# Designing a minibinder against a Clostridium HU family protein

A lone methionine sits beside a run of valines, with charged residues around them, at the binding site on this HU family DNA-binding protein from Clostridium. All structures and changes in binding described here come from computation, not experiment.

Target sequence: MKKEQLLELLISKFEEVTTKKDAETMLKVVDDVIEVVSESLGEDKNVTVGKYIKIENKLIGARSGVSKIGGVEKPWDKPEHREIKIKNTKALNR

Starting binder: GPAEEEERENVEILRKAARKVLSRLRASGESDDDILVAGLTFMKLAAEFADSNGVSDRKLAEVLRDFIEELRKINPKVANELEEILREWLQ

Folding the sequences together gives this model.
């Protein structure tokens, strides 16, 4: 879906959204909320944004290994970190 | 307890989101219509968030009243319209 088609859809679905500018403003607020949730969500917590989107802050454990490139073994290491995952909710599953 | 702690954390997320939206509106010089769309969109998202994440109607109302009062400093006309909408939601 192209951005223009999304803006037209928003105008068709929401009475307060009557122009392309209004639709863009709506999307900016959605972005603000998603940004704040992503920055603020605690370890292994999740929240639902709107009816259909779940945002999770997953802990990814430390990993290490050895890769072999051109016959040379090179150790690698990734420390423990967090990843934000976005999933659909059950409301989008039929 | 854990439920009260989780509610408090989710209320804080809503308050941070409110501040983010307000900061955008202060910086941009938006029209009445654009400010109304932004405010109403935030209020709808906040209500859905509260329903889905265990924030009570009382706490939600506190967040939205505070949001509207800050918005009043930017645009009193839009704040009055949003306040009327909030009153209808709470009936």
């Amino acid at each position: 879906m192209k951005k223009e088609q999304l803006l037209e859809l928003l105008i068709s679905k929401f009475e307060e959204v009557t122009t392309k500018k209004d639709a863009e403003t709506m999307l900016k607020v959605v972005d603000d909320v998603i940004e704040v949730v992503s920055e603020s969500l605690g370890e292994d917590k999740n929240v639902t944004v709107g009816k259909y989107i779940k945002i999770e802050n997953k802990l990814i454990g430390a990993r290490s290994g050895v890769s072999k490139i051109g016959g040379v073994e090179k150790p690698w290491d990734k420390p423990e970190h967090r990843e934000i995952k976005i999933k659909n909710t059950k409301a989008l599953n039929r | 307890g854990p439920a009260e702690e989780e509610e408090r954390e989710n209320v804080e997320i809503l308050r941070k989101a409110a501040r983010k939206v307000l900061s955008r509106l202060r910086a941009s010089g938006e029209s009445d219509d654009d400010i109304l769309v932004a405010g109403l969109t935030f209020m709808k998202l906040a209500a859905e968030f509260a329903d889905s994440n265990g924030v009570s109607d009382r706490k939600l109302a506190e967040v939205l009243r505070d949001f509207i009062e800050e918005l009043r400093k930017i645009n009193p006309k839009v704040a009055n319209e949003l306040e009327e909408i909030l009153r209808e939601w709470l009936q």

The binder's first two helices lie across the target's Met26, Val29, Val30, Val33, Val36 and Val37. Each design edits the running best, initially the starting binder, and is compared with it.

Design 1. With isoleucine 13 to threonine and alanine 38 to isoleucine, computed binding goes down sharply. In the starting binder, Ile13 in helix 1 rests on target Val37, and Ala38 in helix 2 grazes target Thr25 and Val29. The variant has no reliable pose. Threonine may weaken a hydrophobic contact, or isoleucine may crowd the interface.

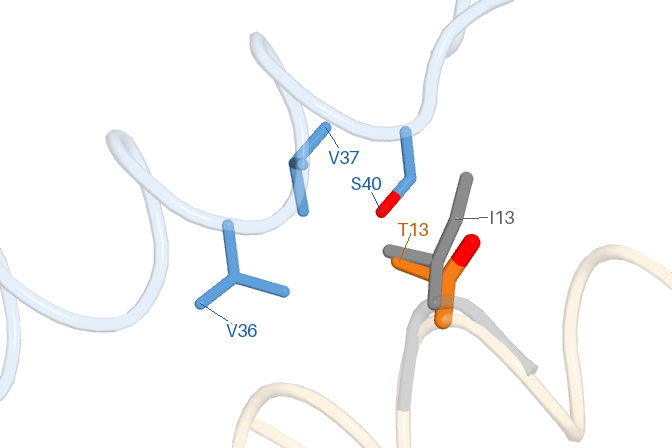
Isoleucine 13 to threonine, with the old side chain gray, the new one orange, and target Val36, Val37 and Ser40 blue. Each close-up shows one of several predicted models, with close polar atoms joined by dashes; a bond that most other predictions lack is treated as absent in the text.

Design 2. Alanine 38 to leucine and phenylalanine 42 to leucine send computed binding far down. Both original helix 2 residues touch the target only lightly, Phe42 at target Val29 and Val33, and the variant cannot be placed with confidence. Another loss with a larger residue at 38 suggests limited room there, though neither design isolates that edit.

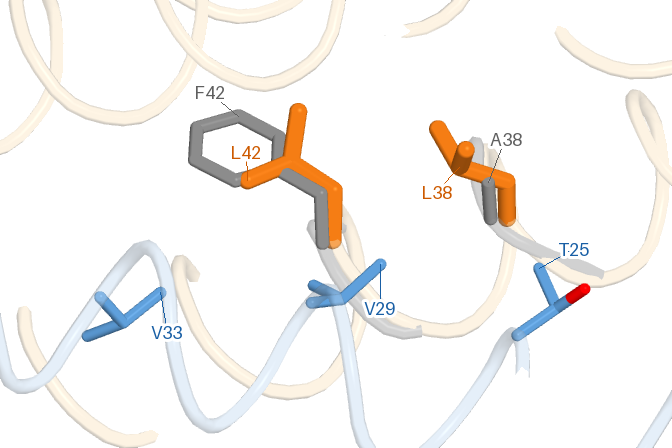
Alanine 38 to leucine and phenylalanine 42 to leucine, near target Thr25, Val29 and Val33.

Design 3. Asparagine 10 to tyrosine and lysine 20 to arginine leave computed binding about level. In helix 1, Tyr10 settles against target Val47, while Arg20 keeps the salt bridge to target Glu35 and also reaches Glu39. Binder Glu48 and Asn53 lose packing against target Lys51 and Val47, respectively, which may offset those gains.

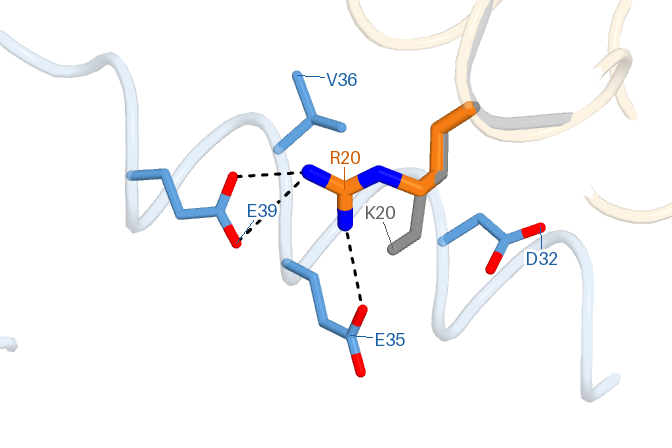
Lysine 20 to arginine, with target Asp32, Glu35, Val36 and Glu39.

Design 4. After leucine 40 to isoleucine and phenylalanine 42 to tyrosine, computed binding hardly moves. Binder Ile40 lies against target Glu16 as leucine does, and Tyr42 only brushes target Val29. Both edits are conservative, which fits the outcome.

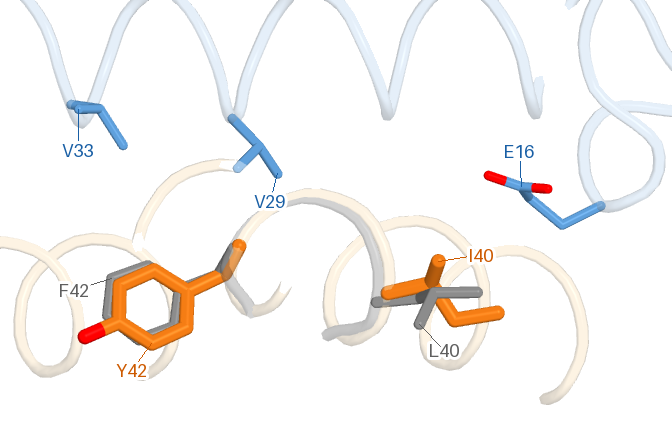
Leucine 40 to isoleucine and phenylalanine 42 to tyrosine, with target Glu16, Val29 and Val33.

Design 5. Alanine 17 to methionine and leucine 45 to aspartate bring computed binding down. Both positions face target valines: Ala17 meets Val33 and Val36, and Leu45 meets Val30 and Val33. No dependable pose emerges, but burying a charge or forcing in a longer side chain could each be costly. The starting binder remains the running best.

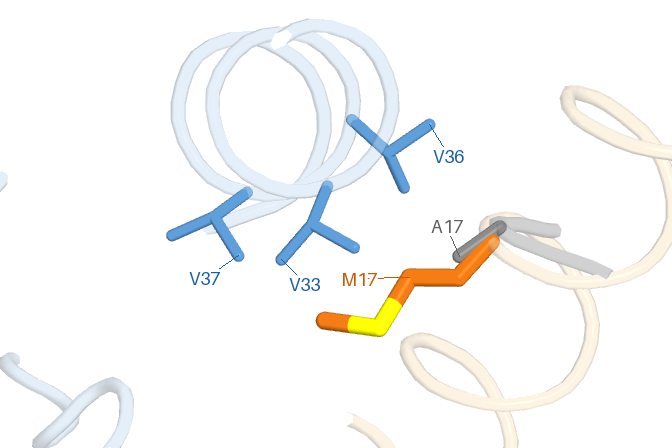
Alanine 17 to methionine, beside target Val33, Val36 and Val37.

Design 6. With valine 21 to isoleucine and aspartate 34 to glutamate, computed binding goes up. Binder Ile21 keeps valine's contacts with target Val29 and Asp32. Binder Glu34 still lies against target Lys21 and near the like-charged Asp22, but the salt bridges from binder positions 30 and 34 to Lys21 disappear. The contacts do not explain the gain. Both edits carry forward.

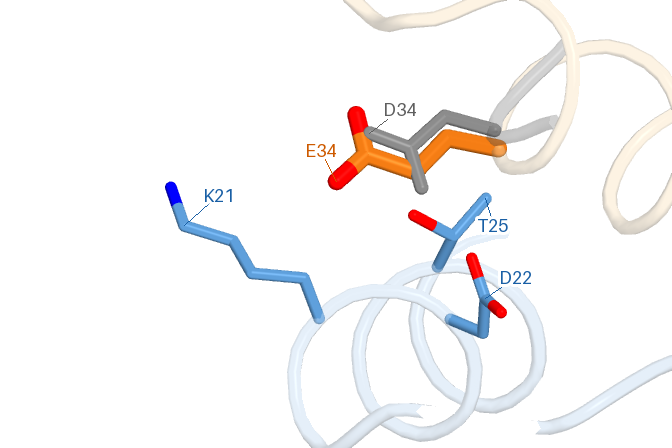
Aspartate 34 to glutamate, with target Lys21, Asp22 and Thr25.

Design 7. Aspartate 33 to tyrosine and lysine 44 to alanine drive computed binding steeply down. In the running best, Asp33 skims target Asp22 and Lys44 forms a salt bridge with target Glu16. The variant's pose is uncertain. Alanine cannot make that bridge, a plausible cause, though the bulky tyrosine may also contribute.

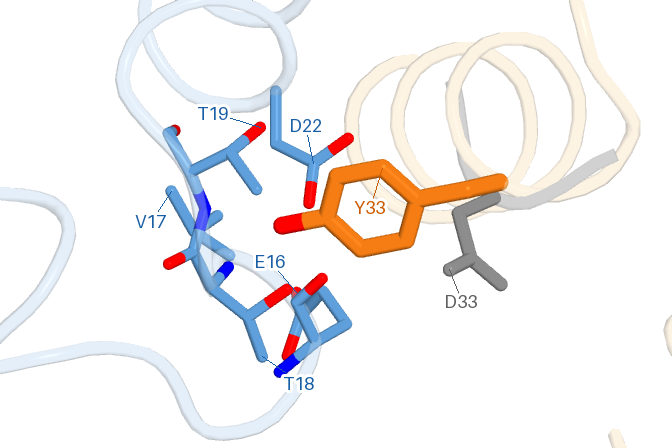
Aspartate 33 to tyrosine, overlaid on the earlier pose, with target Glu16, Val17, Thr18, Thr19 and Asp22.

Design 8. Glutamate 34 to lysine, leucine 40 to glutamine and lysine 44 to arginine leave computed binding essentially unchanged. Binder Lys34 removes the like-charge pairing with target Asp22, and Gln40 still meets target Glu16. Binder Arg44 preserves the bridge to Glu16 and adds contact with target Phe14. These apparently helpful changes bring no net benefit and are not kept.

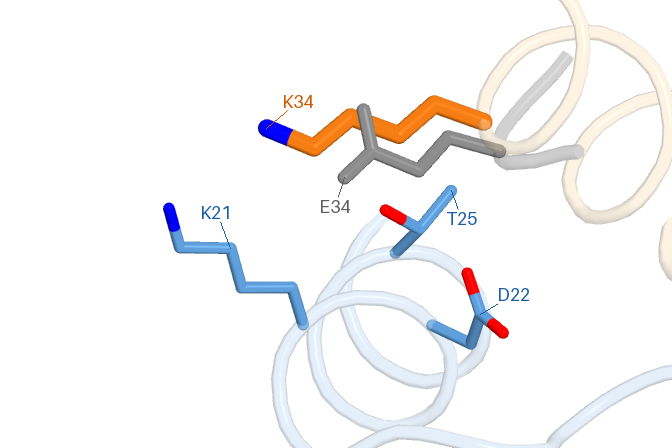
Glutamate 34 to lysine, near target Lys21, Asp22 and Thr25.

Design 9. With lysine 16 to arginine, leucine 40 to histidine and phenylalanine 42 to tyrosine, computed binding holds steady. Arg16 in binder helix 1 turns a glancing contact with target Ser40 into a hydrogen bond. Binder His40 loosens the contact with target Glu16, and Tyr42 stays marginal. Small gains and losses may cancel.

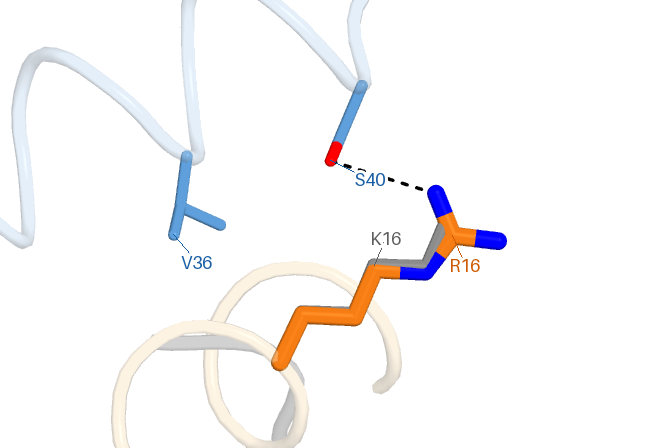
Lysine 16 to arginine, beside target Val36 and Ser40.

Design 10. Glutamate 34 to alanine, leucine 40 to phenylalanine and asparagine 53 to glycine take computed binding far down. Binder Ala34 no longer reaches target Lys21, while Phe40 stays against target Glu16. Binder Gly53 gives up both the packing against target Val47 and the hydrogen bond to the backbone of target Thr48. Weakening both ends of helix 2 may explain the drop, but no edit is isolated.

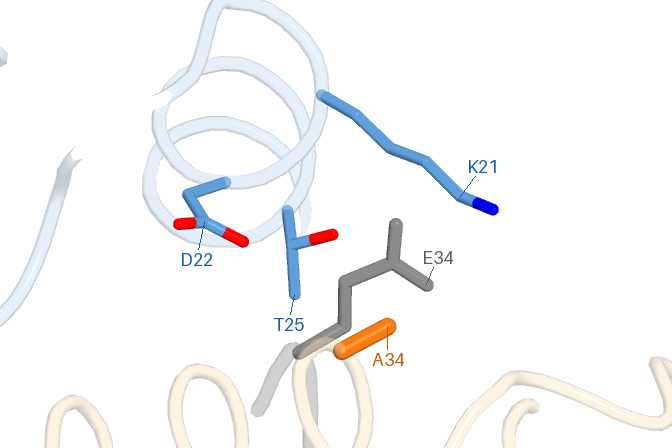
Glutamate 34 to alanine, with target Lys21, Asp22 and Thr25.

Design 11. Aspartate 33 to serine, lysine 44 to arginine and asparagine 53 to tyrosine push computed binding up. Binder Ser33 hydrogen-bonds to target Asp22, replacing an acid that sat near another acid. Binder Arg44 retains the bridge to target Glu16, and Tyr53 keeps asparagine's contacts while also resting on target Thr48. Their separate shares are unknown, and all three join the running best.

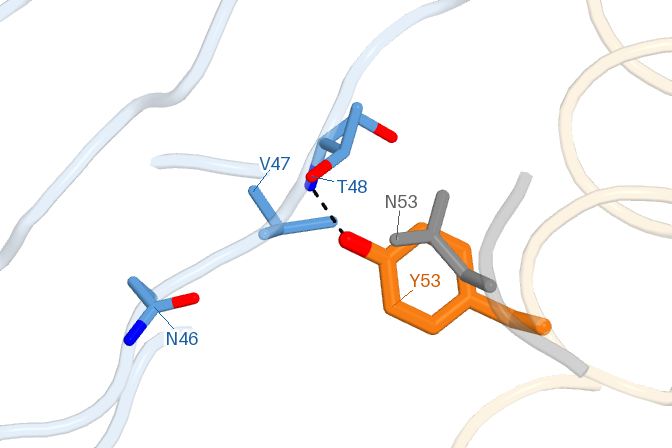
Asparagine 53 to tyrosine, beside target Asn46, Val47 and Thr48.

Design 12. After isoleucine 21 to phenylalanine and glutamate 34 to aspartate, computed binding goes down a long way. Beforehand, Ile21 fits against target Val29 and Asp32, and Glu34 against target Lys21, Asp22 and Thr25; afterwards there is no trustworthy pose. Since the starting binder accommodates Asp34, an oversized ring at 21 is the likelier cause.

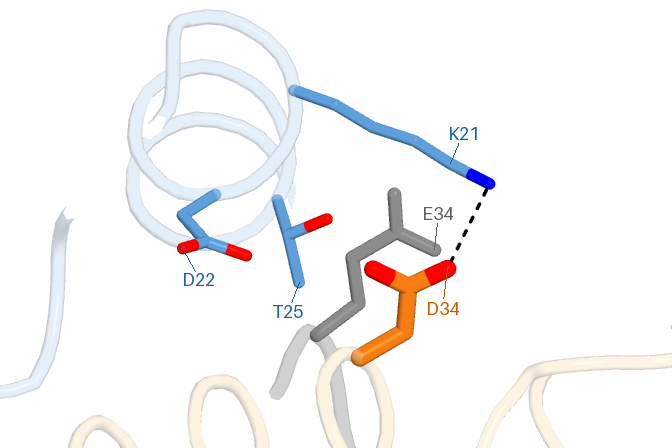
Glutamate 34 to aspartate, with target Lys21, Asp22 and Thr25.

Design 13. Tyrosine 53 to asparagine and leucine 90 to glutamate make little difference to computed binding. Binder Asn53 matches tyrosine's contacts with target Val47 and Thr48, including the backbone hydrogen bond, while position 90 in helix 4 makes no lasting target contact. The ring therefore seems unlikely to account for the gain in design 11. The running best keeps Tyr53.

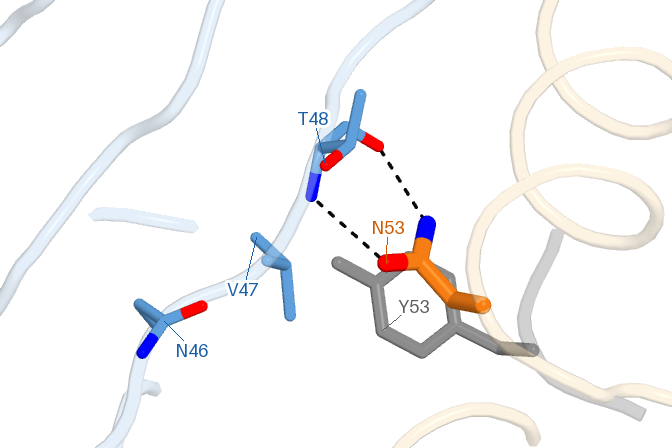
Tyrosine 53 to asparagine, beside target Asn46, Val47 and Thr48.

Design 14. With arginine 24 to lysine, leucine 40 to phenylalanine and arginine 44 to histidine, computed binding goes down. Binder Lys24 still pairs with target Asp32 but leaves target Lys28, and Phe40 spreads over target Phe14, Glu16 and Met26. Binder His44, shorter and mostly uncharged, loses the bridge to Glu16. Together with design 7, this suggests that position 44 needs a positive charge.

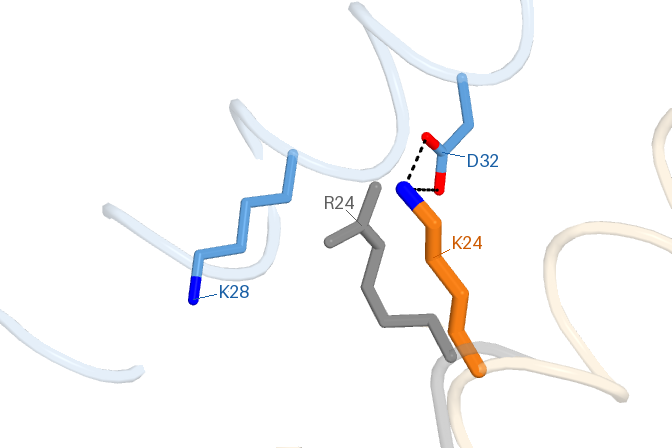
Arginine 24 to lysine, with target Lys28 and Asp32.

Design 15. Lysine 16 to arginine, lysine 20 to arginine and phenylalanine 49 to glycine leave computed binding much as it is. Binder Arg16 again hydrogen-bonds to target Ser40, and Arg20 again reaches target Glu39. Binder Gly49 loses the ring's contact with target Val47. Either that contact is dispensable or the polar gains compensate.

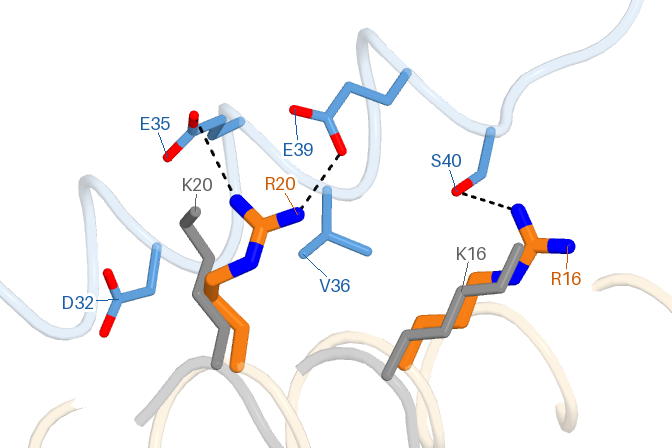
Lysine 16 to arginine and lysine 20 to arginine, with target Asp32, Glu35, Val36, Glu39 and Ser40.

Design 16. After isoleucine 21 to valine and leucine 40 to arginine, computed binding goes up. Binder Val21 keeps its contact with target Val29 but not Asp32. Where leucine only rests against target Glu16, Arg40 also forms salt bridges with target Glu15 and Glu16. Matching this acidic loop with a positive charge is the likelier source of the gain, although the edits are not separated. Both carry forward.

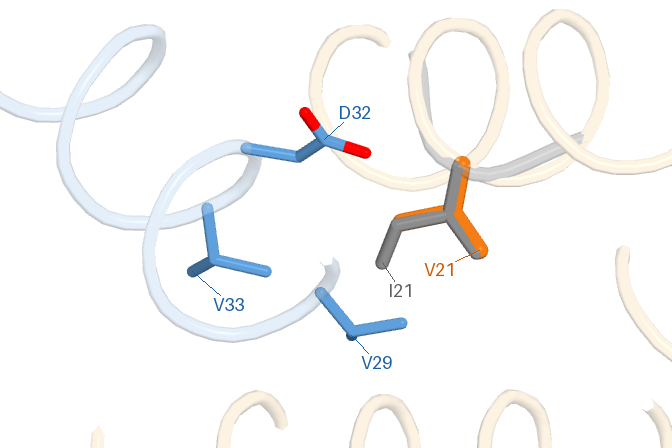
Isoleucine 21 to valine, near target Val29, Asp32 and Val33.

Design 17. Aspartate 51 to glycine and leucine 71 to isoleucine keep computed binding about the same. These positions, in binder helices 2 and 3, make no consistent target contact before or after. Neither edit is kept.

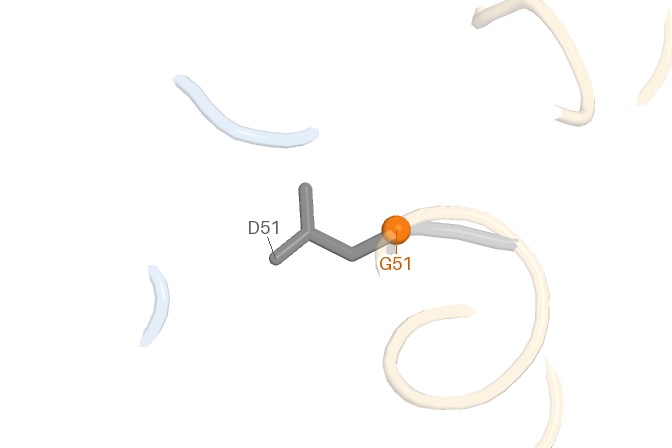
Aspartate 51 to glycine, with the old binder overlaid on the new pose and no target residue near enough to draw.

Design 16 is the best overall, with computed binding far above that of the starting binder. It differs from the start by Ser33, Glu34, Arg40, Arg44 and Tyr53, all in helix 2, and its interface is predicted with confidence.

Final binder: GPAEEEERENVEILRKAARKVLSRLRASGESDSEILVAGRTFMRLAAEFADSYGVSDRKLAEVLRDFIEELRKINPKVANELEEILREWLQ

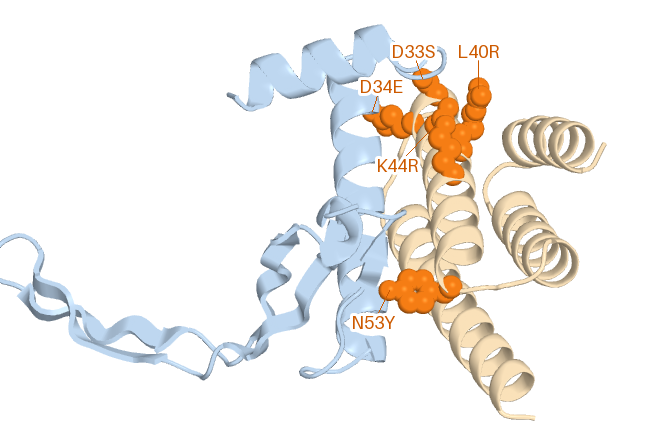
The final complex, with the target pale blue, the binder pale orange and side chains that differ from the start as orange spheres.

Against this target, the predictions favor a close-fitting, largely hydrophobic center. Binder Ile13, Ala17, Val21, Val37, Thr41 and Leu45 cover the target's Met26 and neighboring valines. Valine or isoleucine suits position 21, and alanine appears to suit 17 and 38.

Around that center, they favor long, positive side chains facing the target's acids: arginine at 40 and lysine or arginine at 44 for the Glu15–Glu16 loop, lysine or arginine at 20 for Glu35, and arginine at 24 for Asp32. Hydrogen bonds hold the ends of helix 2, from serine at 33 to target Asp22 and from asparagine or tyrosine at 53 to the target's Thr48 backbone.

The predictions disfavor added bulk at binder positions 17 and 38, phenylalanine at 21 or 40, polar replacements at 13 and 45, loss of the charge at 44, and trimming 34 and 53 together. Each of these cautions is an inference from edits made in combination.